# A helical minibinder against ribosomal protein uS19c

The starting design was a 67-residue, three-helix minibinder that lay with its first two helices against the small ribosomal subunit protein uS19c. All structures were generated by a model and all binding effects were predicted from them, so nothing here was measured.

Target sequence: MTRSLKKNPFVANHLLRKINKLNTKAEKNLIVTWSRASTIIPTMIGHTIAIHNGKEHLPIYITDRMVGHKLGEFAPTLNFRGHAKNDNKSRR

Starting design: EDILEIMLESRMELYKVLKEKGDKKLLKIAKKQFKRLLELVGREKSEEARKEFEKRWNEFVKEVENQ

Helix 1 supplied most of the interface. Its I3, I6 and M7 covered a patch formed by target R65, H69, F74 and P76, while E9 made a salt bridge with target R65. Binder S10 hydrogen-bonded to the backbone of target Y61 and rested against target M66. Farther along, binder E13 and V17 met target Y61, and binder L14 met target P59. From helix 2, I29, Q33 and R36 reached target P59, L58 and L78, respectively. Every change below is in the binder.

## The rim and its charged residues

K21->R + E52->Y + V64->L left the design about as likely to bind, by the model. On helix 1, K21 had only grazed target K28, whereas arginine hydrogen-bonded to its backbone, and binder R36 gained a salt bridge with target E56. The other two changes lay on helix 3, clear of the target. The new polar contacts brought no net benefit, so the starting sequence remained the working design.

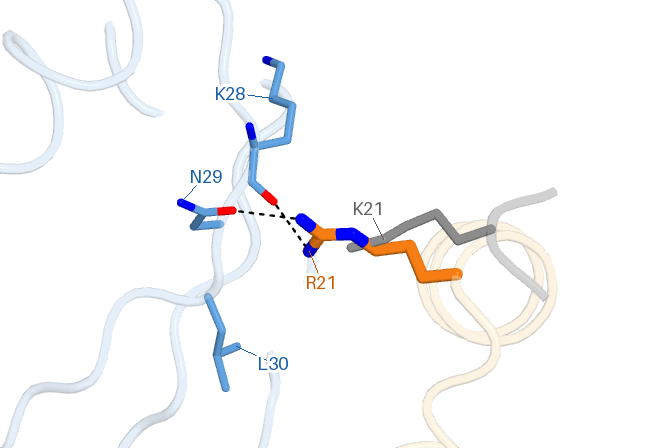
K21->R beside target K28, N29 and L30, with the old side chain in gray, the new one in orange and target residues in blue. Only one of the repeated predictions is pictured each time, with dashes for its possible hydrogen bonds; the discussion ignores those that don't recur across predictions.

D2->Q + E9->Y + R36->E made binding less likely in the model and was dropped. Tyrosine gave up the salt bridge from binder E9 to target R65, and glutamate lost the contact between binder R36 and target L78. Loop position 2 had no partner either way. Either loss could explain the result, which a new salt bridge from binder K32 to target E56 did not offset.

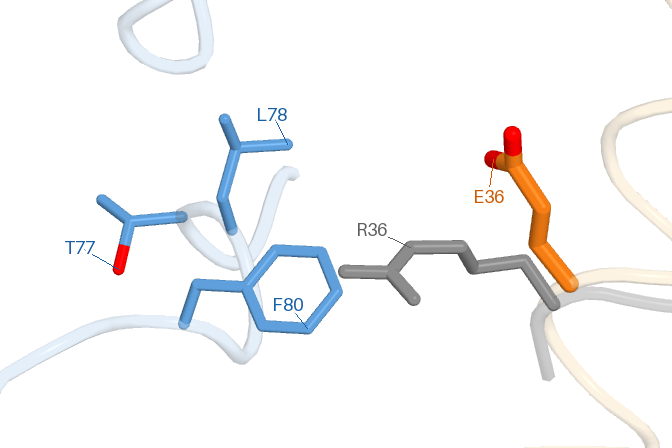
R36->E near target T77, L78 and F80.

## Helix 1 and the patch around target F74

With M7->Y + R11->Y + E13->D, predicted binding became far less likely, and the mutant was discarded. Binder M7 had lain against target F74 and P76, R11 had brushed target I60 and F74, and E13 had leaned on target Y61. The model could not place the mutant reliably. Two bulky rings may have crowded the patch, or the shorter aspartate may have fallen short of Y61.

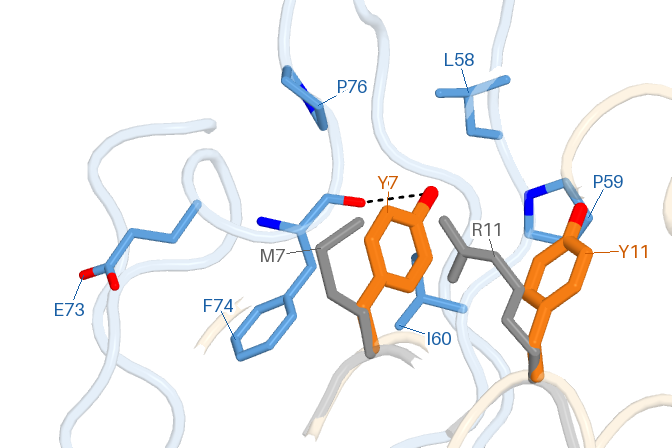
M7->Y and R11->Y near target I60, F74 and P76.

The mutant I6->T + K21->A + Q33->P was much less likely to bind, by the model, and was not kept. Binder I6 had touched target R65 and F74, while the smaller, more polar threonine touched M66 and F74. Alanine lost the faint contact with target K28. Proline retained the contact of binder Q33 with target L58 and added P59, but it lacks a backbone NH and may have strained helix 2.

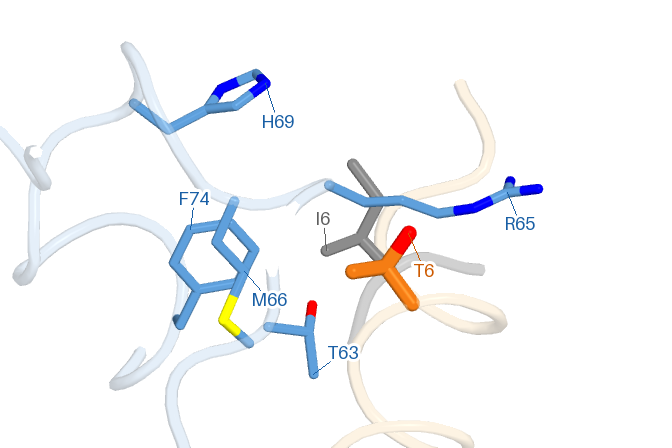
I6->T among target R65, M66, H69 and F74.

I6->L + D23->N + L40->R made the design more likely to bind, by the model, and this mutant became the working design. Leucine kept the contacts with target R65 and F74 and also reached H69, perhaps because it branches farther from the backbone than isoleucine. Loop residue 23 stayed out of contact, R40 on helix 2 just reached target P76, and binder K21 gained a hydrogen bond to the backbone of target K28. Leucine was a plausible contributor, but it was not tested alone.

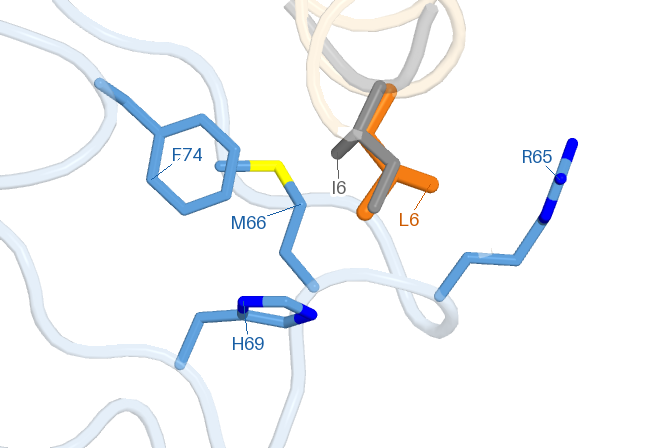
I6->L among target R65, M66, H69 and F74.

## The ends of helix 1 and the strand around target Y61

The model judged E1->D + K21->R + R36->P less likely to bind, so the working design stood. Aspartate turned a glancing contact with target R65 into a salt bridge, arginine kept the backbone bond to target K28 and added packing there, and binder L26 met target L30. However, proline lost the light touch of binder R36 on target L78, and hydrogen bonds from binder R11 and Q33 to the backbones of target F74 and P59 disappeared. A proline-induced disturbance of helix 2 may have outweighed the gains at the edges.

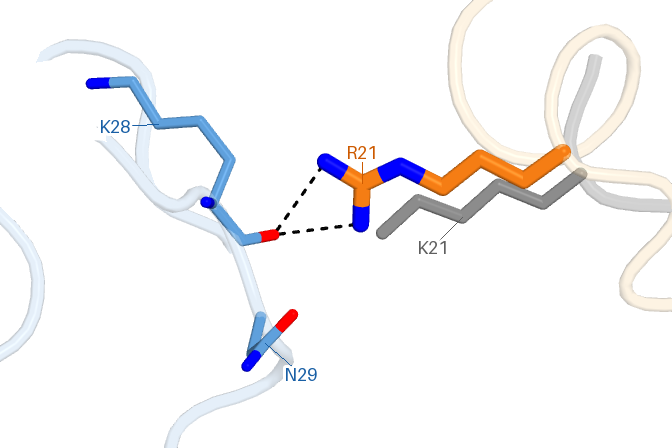
K21->R next to target K28 and N29.

E1->K + I3->L + S10->R sharply lowered the modelled likelihood of binding and was rejected. Binder E1 had skimmed target R65, I3 had rested on target F74, and S10 had bonded to the backbone of target Y61 while touching M66. No dependable placement emerged for the mutant. A serine so close to the target backbone probably left little room for arginine, although lysine near target R65 could also have added charge repulsion.

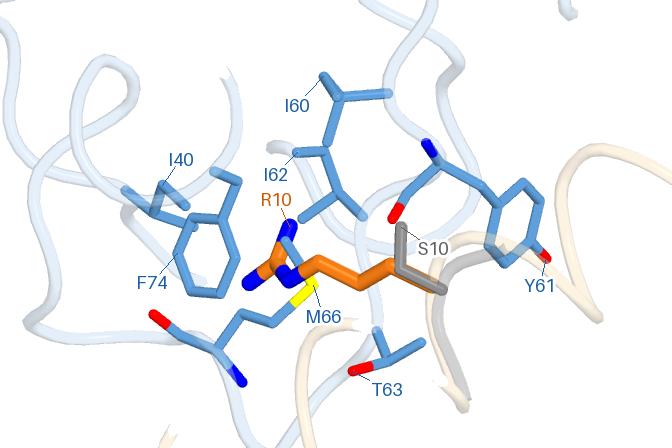
S10->R, laid onto the working design's pose, near target I60, Y61, M66 and F74.

For E1->W + E13->R + L14->P, the prediction was a lower chance of binding, and none of the changes was retained. Tryptophan, like glutamate, hardly reached target R65. Arginine stayed on target Y61 and added a hydrogen bond, while proline touched target T48, I60 and Y61 as well as leucine's partner P59.

The binder also shifted. Its L6 traded target H69 for M66, S10 now bonded to target Y61 backbone to backbone, V17 left Y61, and I29 met target E56. Proline may have distorted helix 1, which would explain why touching more residues did not help.

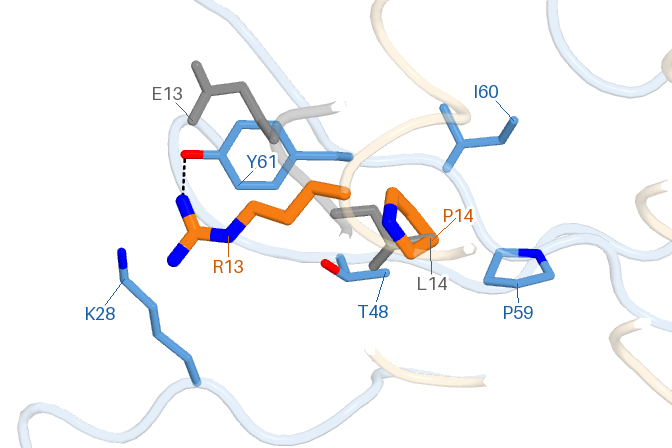
L14->P and E13->R beside target T48, P59, I60 and Y61.

## The surface between target R65 and F74

L6->I + L18->A + E65->D made no clear difference to how likely the model found binding, and the working design was kept. Isoleucine held on to target R65 and F74 but touched M66 in place of H69. Binder positions 18 and 65 had no lasting contacts before or after. Elsewhere, binder L26 gained target P59, while S10 lost target M66, Q33 lost target L58, and R11 lost its bond to the backbone of target F74. These rearrangements apparently mattered little or cancelled out.

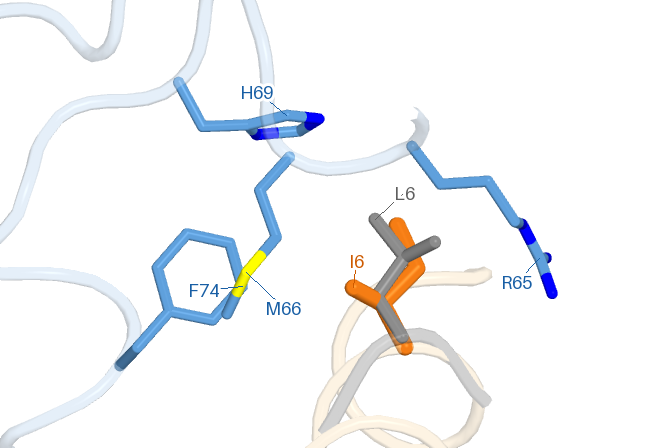
L6->I with target R65, M66, H69 and F74.

I3->L + L6->F + E9->S was far less likely to bind, according to the model, and was set aside. Position 3 still touched target F74. Phenylalanine at 6 kept target R65 but lost H69 and F74, and serine at 9 gave up the salt bridge to R65. The rigid ring seemed a poorer fit than leucine, though its effect could not be separated from the loss of the charge pair.

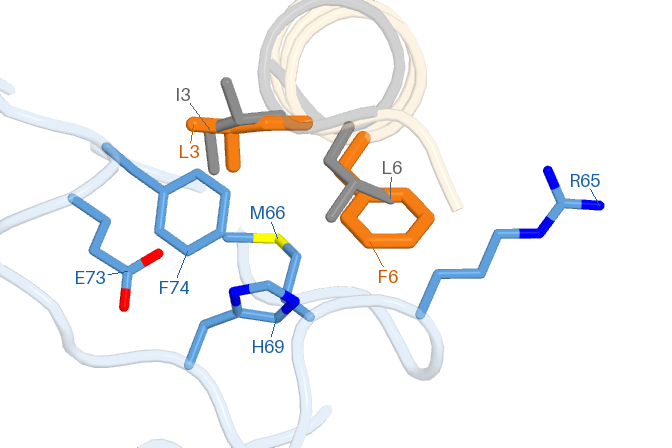
L6->F and I3->L near target R65, H69, E73 and F74.

## The middle of helix 1 and its flanks

R11->L + L14->F + K21->G reduced the predicted chance of binding and went no further. The changes at 11 and 21 removed hydrogen bonds to the backbones of target F74 and K28. Phenylalanine lay against target T48 and Y61 instead of leucine's partner P59, and binder M7 lost target P76. The altered packing could have been responsible, as could glycine's tendency to loosen a helix.

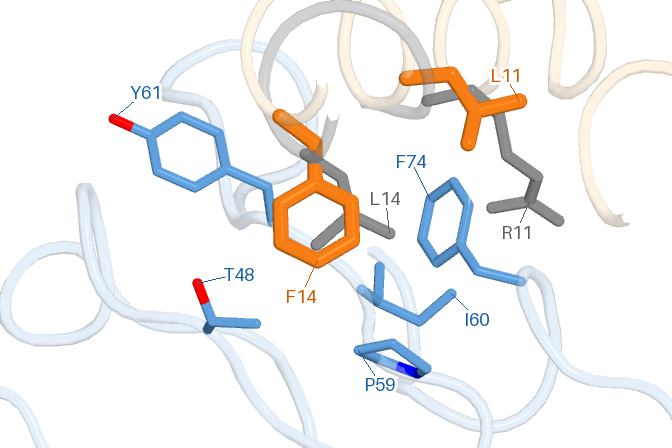
L14->F and R11->L near target T48, P59, Y61 and F74.

After R11->L + K62->R + V64->A, binding was about as likely as before in the model, and the working design did not change. Leucine again lost the hydrogen bond to the backbone of target F74, while both helix 3 positions remained off the interface. That bond thus appeared dispensable, which pointed to position 14 or 21 as the likelier cause of the previous mutant's decline.

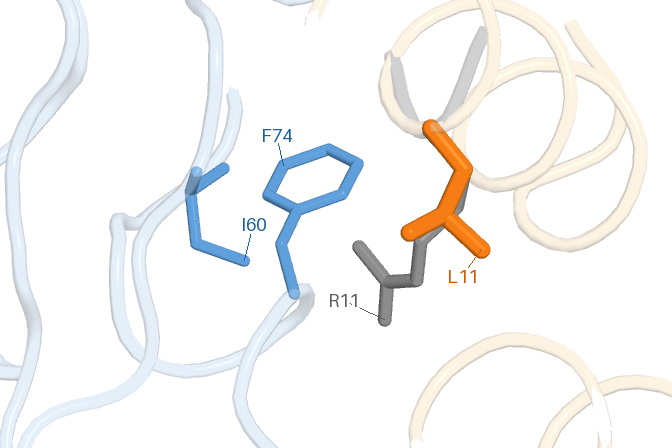
R11->L near target I60 and F74.

The model found E1->P + R11->L + K32->R more likely to bind, and all three changes entered the working design. Proline, in the N-terminal loop where it had no helix to interrupt, settled against target R65, which glutamate had only grazed. On helix 2, R32 formed a salt bridge with target E56 where lysine had held no steady contact. Leucine once more gave up the bond to target F74. Since R11->L had looked neutral in the preceding mutant, the gain probably came from P1, R32 or both.

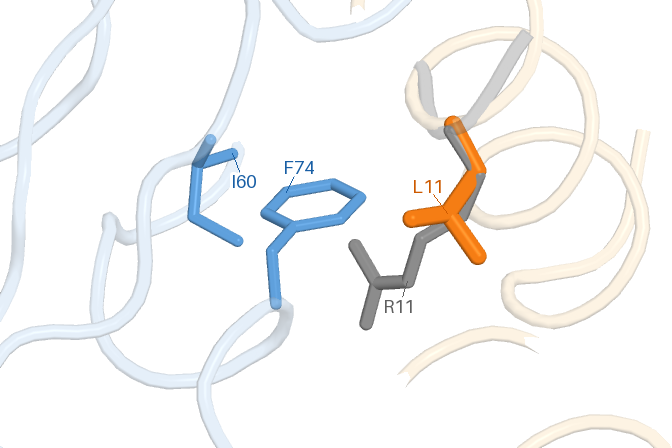
R11->L shown with target I60 and F74.

L6->A + E13->V + L14->M left the design far less likely to bind, by the model, and was abandoned. Binder L6 had covered target R65, H69 and F74, while E13 and L14 had rested on target Y61 and P59. The mutant had no trustworthy pose from which to read new contacts. Alanine was probably too small to replace leucine, but valine, a poor helix former, or the flexible methionine may have shared the blame.

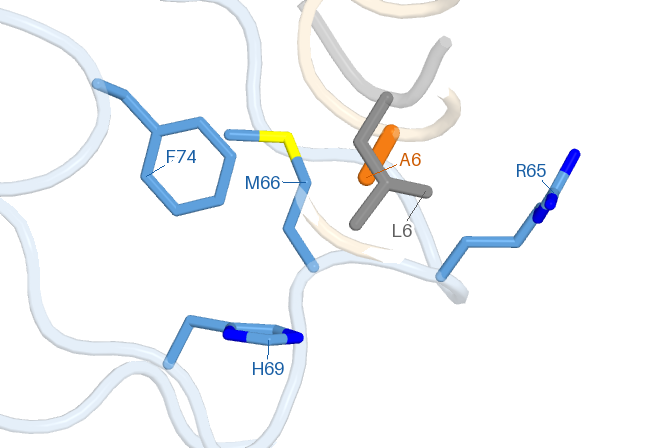
L6->A among target R65, M66, H69 and F74.

## The binding face and the scaffold behind it

L4->F + F34->V + E59->R was neither clearly more nor less likely to bind in the model, and it was not adopted. The changes fell one on each helix, and none of the old or new side chains held a contact with the target. This was consistent with the flat result, despite a charge reversal and sizeable differences in volume.

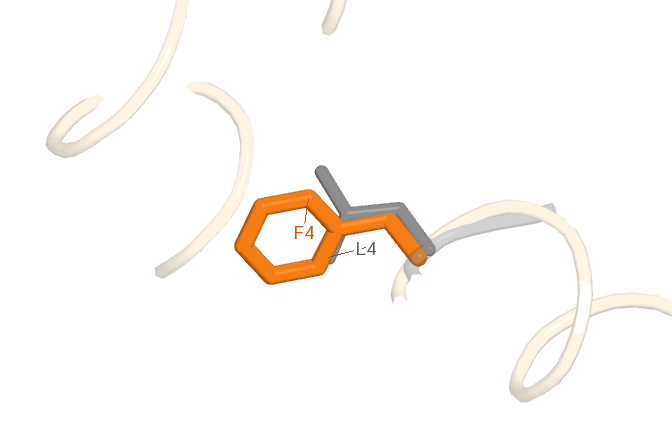
L4->F, with no target residue close enough to be drawn.

With E20->Q + F34->V + W57->F, the modelled chance of binding stayed about level, and the working design was retained. These positions, again spread over the three helices, did not engage the target before or after. The smaller side chains at 34 and 57 seemed tolerated, though this did not establish how they would affect the stability of the fold.

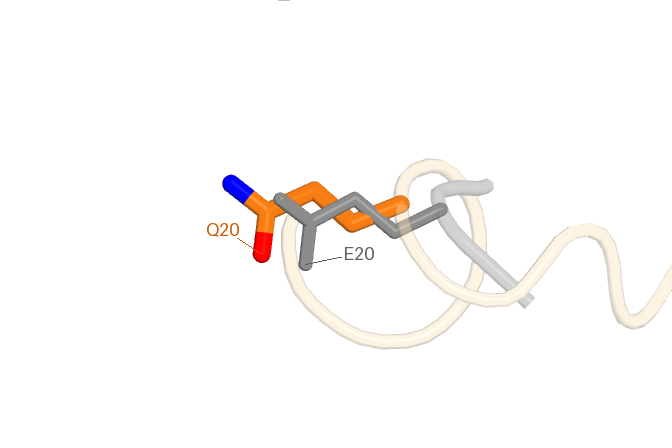
E20->Q, with no target residue near enough to show.

L6->I + A30->V + K45->R came out less likely to bind, by the model, and was not carried forward. Isoleucine again exchanged target H69 for M66 while keeping R65 and F74, and binder S10 again lost target M66. Positions 30 and 45 on helix 2 stayed out of contact. Because L6->I had been tolerated in an earlier mutant, these contacts did not fully explain the decline. The added bulk of valine at 30, or the different working design, may have mattered.

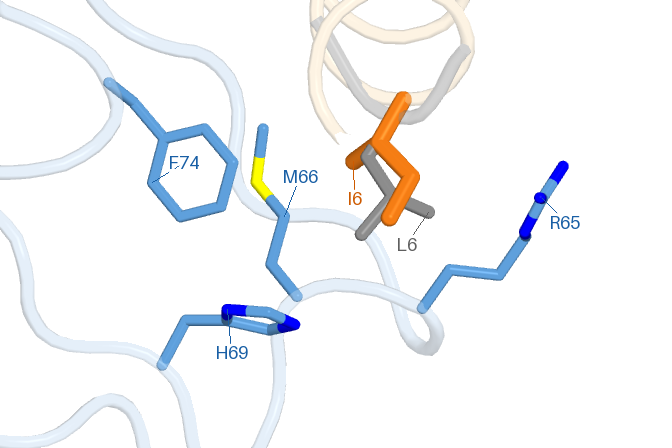
L6->I beside target R65, M66, H69 and F74.

## The whole interface

The best design overall carried E1->P + I6->L + R11->L + D23->N + K32->R + L40->R. By the model, it was far more likely to bind than the starting design, and its interface was predicted with confidence.

Final design: PDILELMLESLMELYKVLKEKGNKKLLKIAKRQFKRLLERVGREKSEEARKEFEKRWNEFVKEVENQ

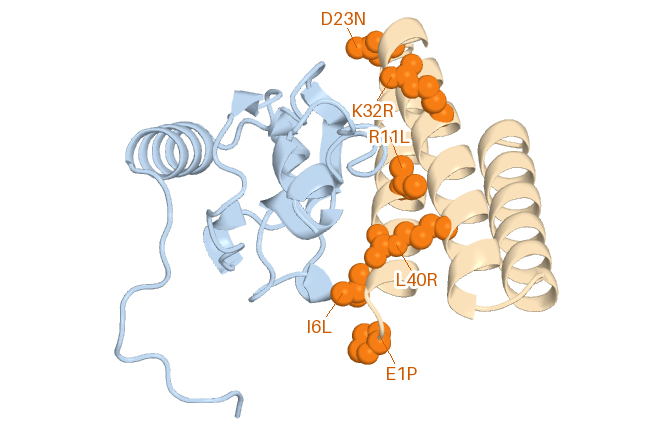
The final complex, with the target in pale blue, the binder in pale orange and side chains that differ from the start as orange spheres.

The predictions favored a binder whose first helix laid medium-sized nonpolar side chains over the patch around target F74: I3, M7 and, at position 6, a leucine that also reached target R65 and H69. Isoleucine at 6 was sometimes tolerated, whereas alanine, threonine and phenylalanine appeared only in mutants predicted to be far less likely to bind.

Along the target strand, the favored arrangement was a small S10 bonded to the backbone of target Y61, with binder E13 and V17 against that tyrosine and binder L14 and I29 against target P59. Binder Q33 touched target L58 and bonded to the backbone of P59. At the edges, the model preferred complementary charges, with binder E9 paired to target R65 and binder R32 to target E56, while binder P1 rested against R65.

The predictions argued against proline inside the contacting helices, bulkier residues at binder positions 7, 10 and 14, and loss of the acid at 9, although each warning was inferred from changes made in combination. They offered little reward for hydrogen bonds from binder positions 11 and 21, or for changes confined to residues away from the target.